# Mutating an antibody Fv against UPF0235 protein SCALIN_C03_0099

The target was UPF0235 protein SCALIN_C03_0099 from Planctomycetota: MININAVKDGIVVSVKVQPNASKERVVGEYADQIKIAVTVAPEKGKANKAVVKVLSQWLGIKNSDIQIISGETSRDKKVFIRNINEEDFSRIKI

The starting Fv, numbered sequentially along each chain, was: VH: DVQLQESGPGLVKPSQSLSLTCSVTGYSITDGLQWNWIRQFPGNKLEWMGYIFDNGNTFYNPSLKNRVSITRDTSKNQFFLKLNSVTAEDTARYYCTRGVLTFDYWGQGTLVTVSA VL: DIVMTQSQKFMSTSVGDRVSITCKASQNIGDWLAWYQQKPGQSPKLLIYSASKRDTGVPDRFTGSGSGTDFTLTINNMKSEDLADYFCQQGQSFPLTFGAGTKLELK

All structures and binding outcomes here were computed, not measured.

## 1. VH F53R and VL S50R/S93E

This mutant was annotated as strongly affinity-lowering in the prediction. VH F53 had packed against target I69, S70 and K78, and VL S50 had hydrogen-bonded to target D9. The mutant could not be placed reliably, so no single mutation could be blamed.

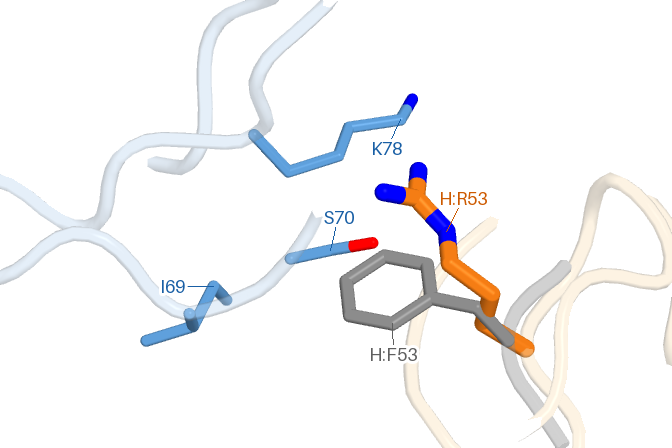
VH F53R overlaid on the earlier pose near target I69, S70 and K78, with the old side chain gray, the new orange and target residues blue. Here and below, any dashes link polar atoms that lie close in one sampled model; the text counts only contacts that most of the models share.

## 2. VH N57T and VL D55W/S93Y

This variant was predicted to bind far worse than the starting design. Its pose was uncertain, but tryptophan could not have replaced the salt bridge from VL D55 to target K8. The other two positions had contributed little contact.

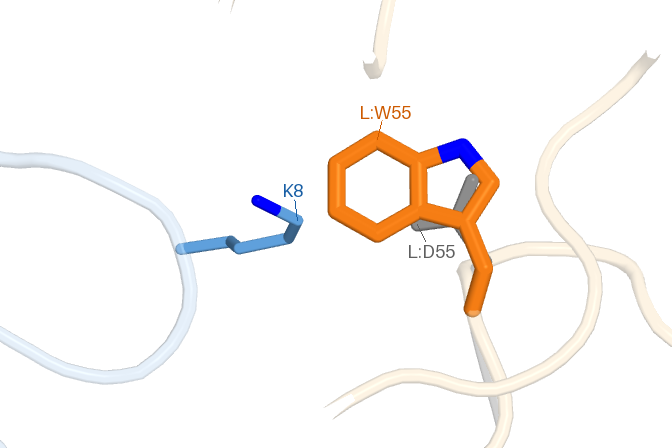
VL D55W beside target K8.

## 3. VH N57H and VL W32Y/Y49P

With these mutations, predicted binding declined sharply, and no dependable pose emerged. VL W32 had lain against target D65, Q67, F80 and R82, and VL Y49 against K8 and D9. Proline may have cost both aromatic packing and local backbone shape.

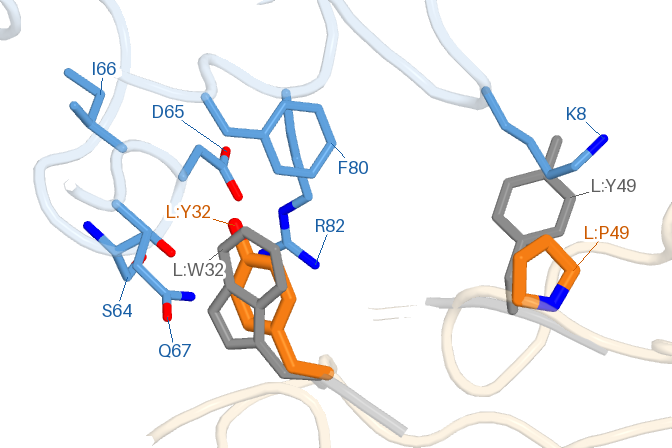
VL W32Y/Y49P overlaid on the earlier pose near target K8, Q67, F80 and R82.

## 4. VH Q34W

The Q34W form performed far worse in the model than the starting design. The CDR-H1 glutamine had only grazed target I69. The much larger indole may have lacked room, though the pose was too uncertain to tell.

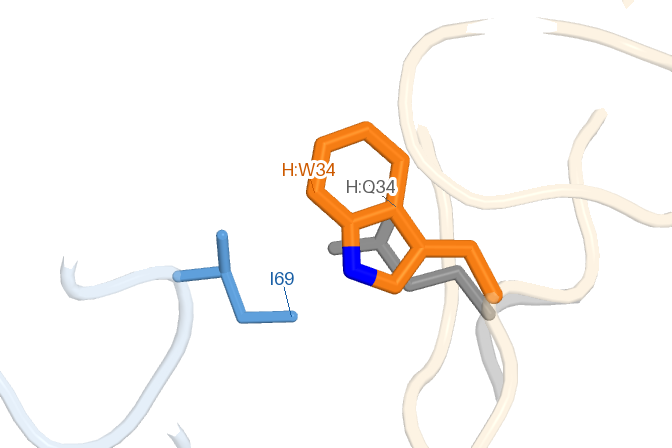
VH Q34W beside target I69.

## 5. VL G30N

G30N produced a gain in predicted binding and became the best design so far. The CDR-L1 glycine had made no lasting contact, whereas asparagine rested against target S64. A small polar side chain plausibly suited this helical serine, outweighing the packing lost between VH L33 and target V7.

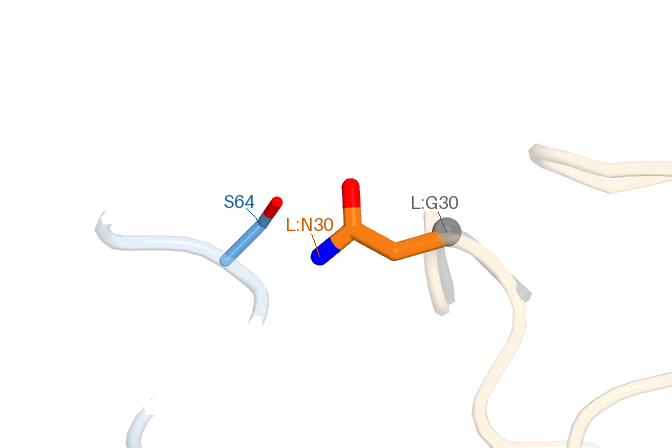
VL G30N beside target S64.

## 6. VH Q34W

On the G30N background, Q34W was expected to impair engagement severely. Tryptophan reached target I69 and VH L33 regained V7, but VH N57 lost a hydrogen bond to target S70. These shifts hardly explained so large a drop.

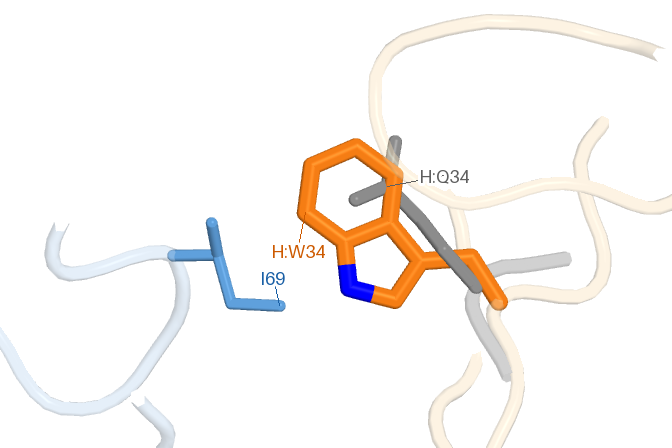
VH Q34W near target I69.

## 7. VL S50F

S50F was predicted to be strongly affinity-lowering. In the best design so far, this CDR-L2 serine hydrogen-bonded to target D9 and R82. No credible pose was found, but a bulky ring without a hydroxyl seemed ill suited to those charged neighbours.

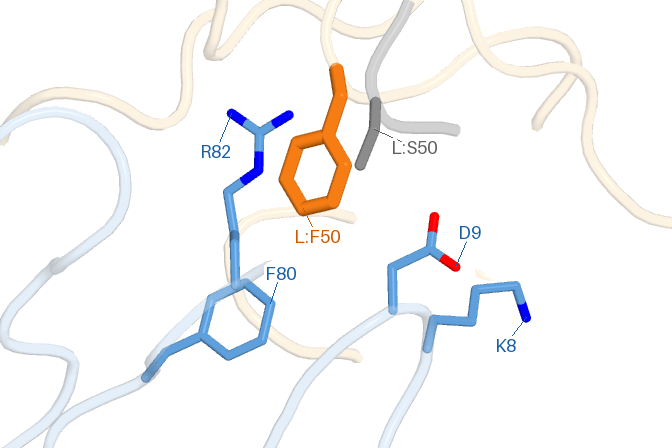
VL S50F among target K8, D9, F80 and R82.

## 8. VH D104Y

The D104Y variant bound worse in the model. Tyrosine still packed against target K8 but gave up the salt bridge that the CDR-H3 aspartate had made with it. New contacts from VH L33 to target N5 and V12 apparently did not compensate.

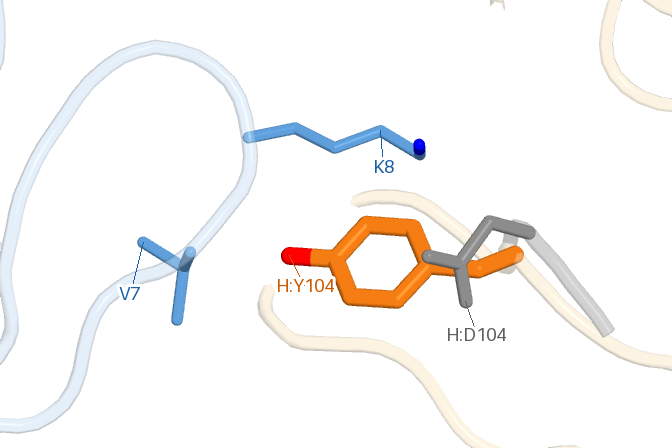
VH D104Y beside target V7 and K8.

## 9. VH L33V/F53D and VL W32Y

When these mutations were introduced, predicted binding held steady, and they were not kept. VH V33, like leucine, only brushed target V7, while VH D53 traded aromatic packing for a hydrogen bond to S70. VL Y32 kept the bond to the target S64 backbone and the packing on Q67, F80 and R82, losing D65.

Elsewhere, hydrogen bonds to target S70 and R82 disappeared, as did a like-charge approach between VL D31 and target D65. Gains and losses may have cancelled.

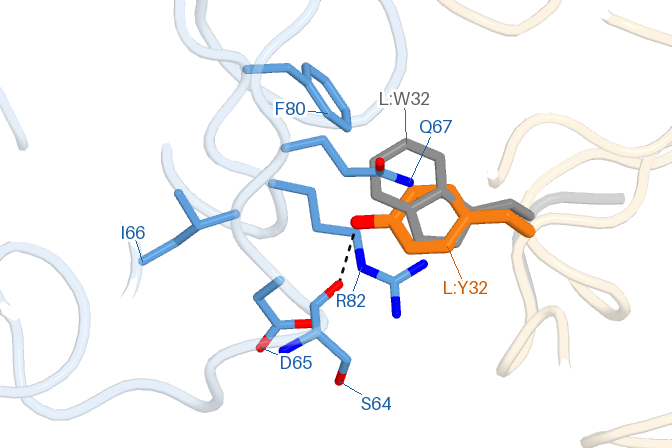
VL W32Y near target S64, D65, Q67, F80 and R82.

## 10. VH V100G

The V100G form was computed to perform far worse than the best design so far, with no trustworthy pose. The CDR-H3 valine had packed against target V12 and F80. Glycine probably left that hydrophobic patch uncovered and may have loosened the loop.

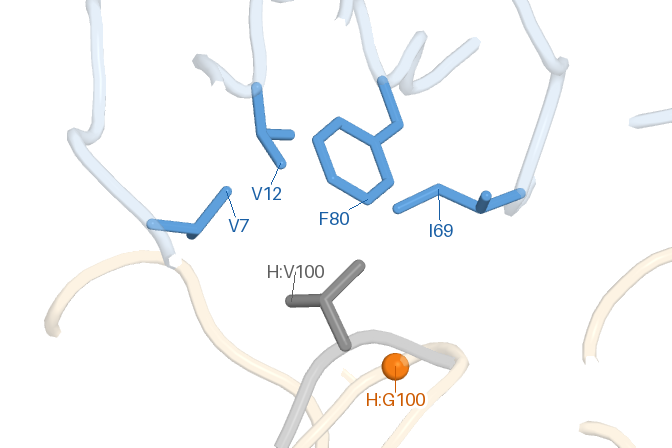
VH V100G overlaid on the earlier pose near target V7, V12, I69 and F80.

## 11. VH D104W

D104W produced a large loss in predicted binding. Tryptophan packed against target V7 and K8 but, like tyrosine, forfeited the salt bridge. The VH D54 salt bridge to target K78 and the VH N57 bond to S70 also went, suggesting that extra bulk disturbed the wider fit.

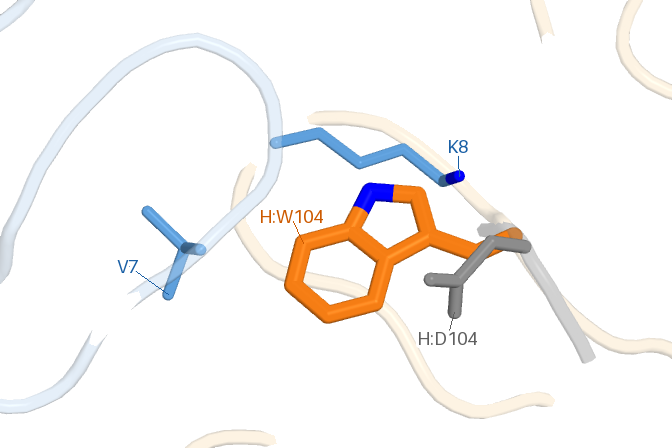
VH D104W beside target V7 and K8.

## 12. VH D54E/L101F and VL G91D

These mutations were expected to impair engagement greatly. VH D54 had paired with target K78, VH L101 had packed on Q67, I69 and F80, and the VL G91 backbone had bonded to Q67. Enlarging all three may have crowded the interface, but the pose remained unresolved.

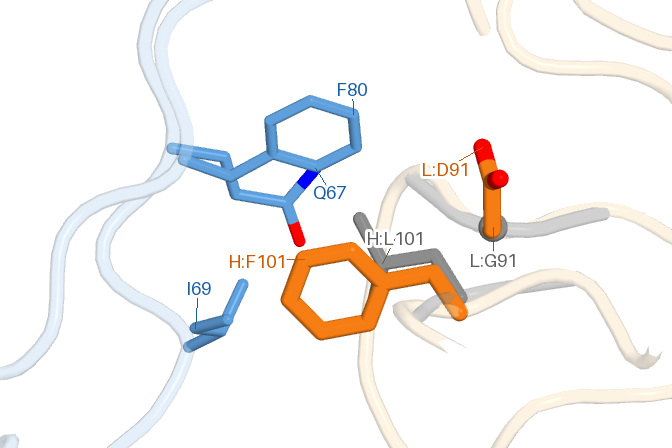
VH L101F and VL G91D overlaid on the earlier pose near target Q67, I69 and F80.

## 13. VL Y49W

Y49W was annotated as strongly affinity-lowering in the model. At this framework position, tryptophan packed against target K8 and D9 just as tyrosine had, so the contacts did not explain the result.

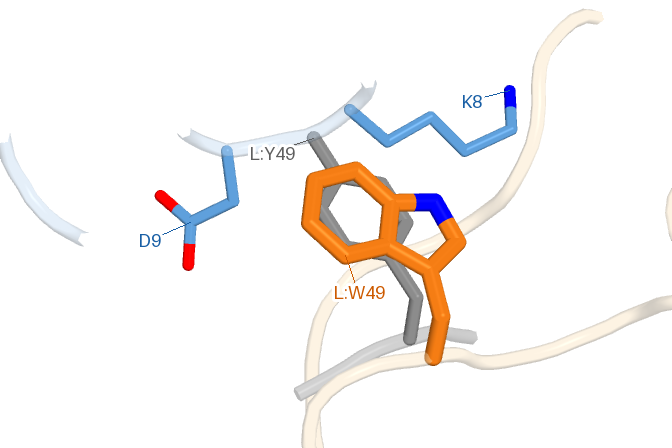
VL Y49W beside target K8 and D9.

## 14. VL N30R/S50N/S93R

This variant was predicted to bind far worse. VL R30 still touched target S64, VL N50 kept the bonds to D9 and R82, and VL R93 made no stable contact. VH N57 lost its bond to target S70 and VL K53 its packing on D9, but other packing appeared, leaving the cause unclear.

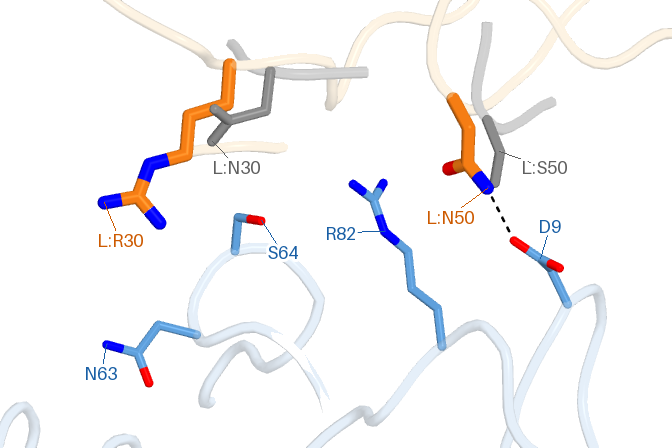
VL S50N/N30R near target D9, S64 and R82.

## 15. VH D31S/L33K/F53N

With these mutations, predicted binding improved, and the mutant became the best design so far. The backbones of VH S31 and K33 hydrogen-bonded to target N5, and K33 also bonded to the A6 backbone. VH N53 only skimmed target S70 and K78, giving up the phenylalanine's packing, while VH V100 gained contact with V7.

The new polar contacts along this target strand may have outweighed the losses, but no mutation could be credited alone.

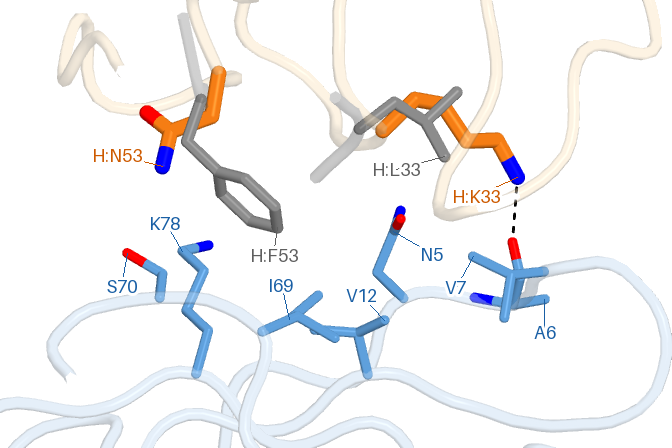
VH F53N/L33K near target N5, A6, V7, I69, S70 and K78.

## 16. VH S31Y/N53Y/V100F

This form performed far worse in the prediction than the best design so far, and could not be positioned with confidence. VH V100 had fitted against target V7 and F80, and three added aromatic rings may have overfilled the interface.

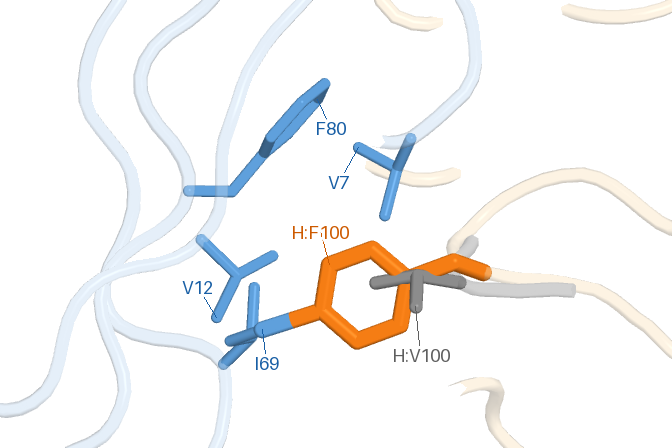
VH V100F among target V7, V12, I69 and F80.

## 17. VH Q34W

Introduced into the best design so far, Q34W produced a gain in predicted binding and was kept. Where glutamine had grazed target I69, tryptophan packed against I69, S70 and K78, the surface once covered by VH F53. Hydrogen bonds to target N5 and the I69 backbone were lost.

The same mutation had fared badly twice with F53 present. F53N may have freed room for the indole, although D31S and L33K had arrived with it. A mutation's value evidently depended on its neighbours.

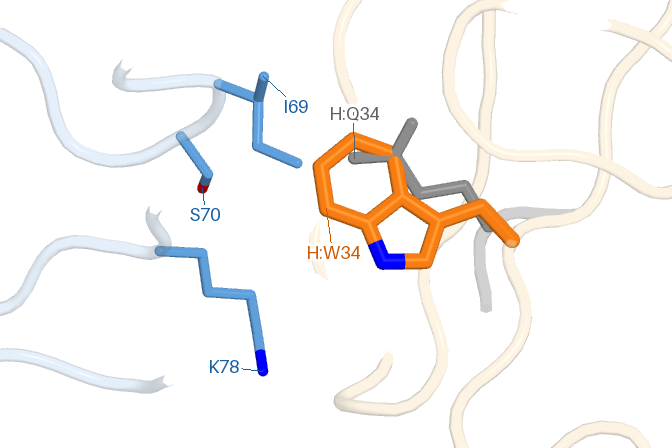
VH Q34W beside target I69, S70 and K78.

## 18. VH K33V

K33V was expected to impair engagement and was not kept. Lysine had hydrogen-bonded to the target A6 backbone, whereas the short, nonpolar valine only brushed A6 and V7. The lost bond was the likely cost.

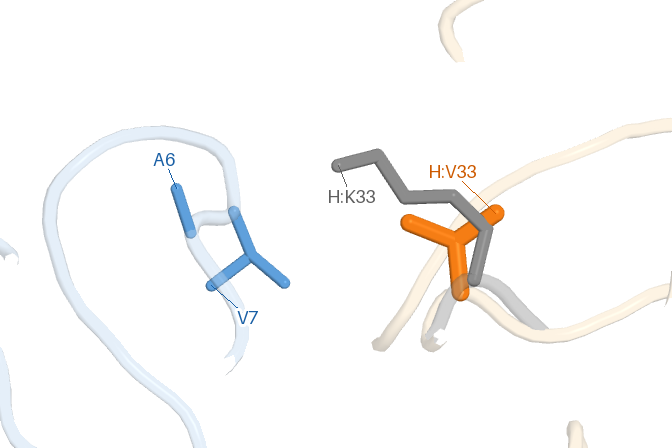
VH K33V beside target A6 and V7.

## What the predictions favored

The best design overall carried VH D31S/L33K/Q34W/F53N and VL G30N. It had a confidently modelled interface and far better predicted binding than the start.

Its sequence was: VH: DVQLQESGPGLVKPSQSLSLTCSVTGYSITSGKWWNWIRQFPGNKLEWMGYINDNGNTFYNPSLKNRVSITRDTSKNQFFLKLNSVTAEDTARYYCTRGVLTFDYWGQGTLVTVSA VL: DIVMTQSQKFMSTSVGDRVSITCKASQNINDWLAWYQQKPGQSPKLLIYSASKRDTGVPDRFTGSGSGTDFTLTINNMKSEDLADYFCQQGQSFPLTFGAGTKLELK

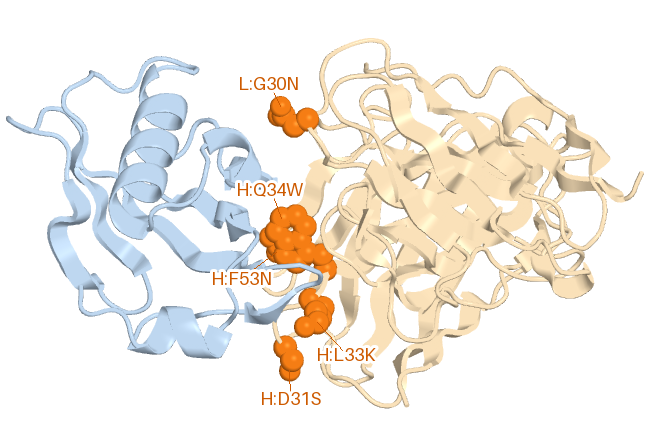
The final complex, with the target pale blue, the binder pale orange and side chains that differ from the start as orange spheres.

The predictions favored mid-sized aliphatic residues, VH V100 and L101, over target V7, I69 and F80. Aromatics flanked them: VL W32 against target Q67, F80 and R82, and VH W34 against I69, S70 and K78, the latter favored only once nearby residues, including VH F53, had changed.

Around this core, the models paired target K8 with VL D55, K78 with VH D54, R82 with VL D31, and D9 with VL K53. They favored aspartate at VH 104, tyrosine at VL 49, small polar residues at VL 30 and 50, and lysine at VH 33 to reach the target backbone.

The changes to avoid, by these predictions, were removing the VH V100 side chain, putting aromatics at VH 104 or VL 50, enlarging VL Y49, and combining VH W34 with F53.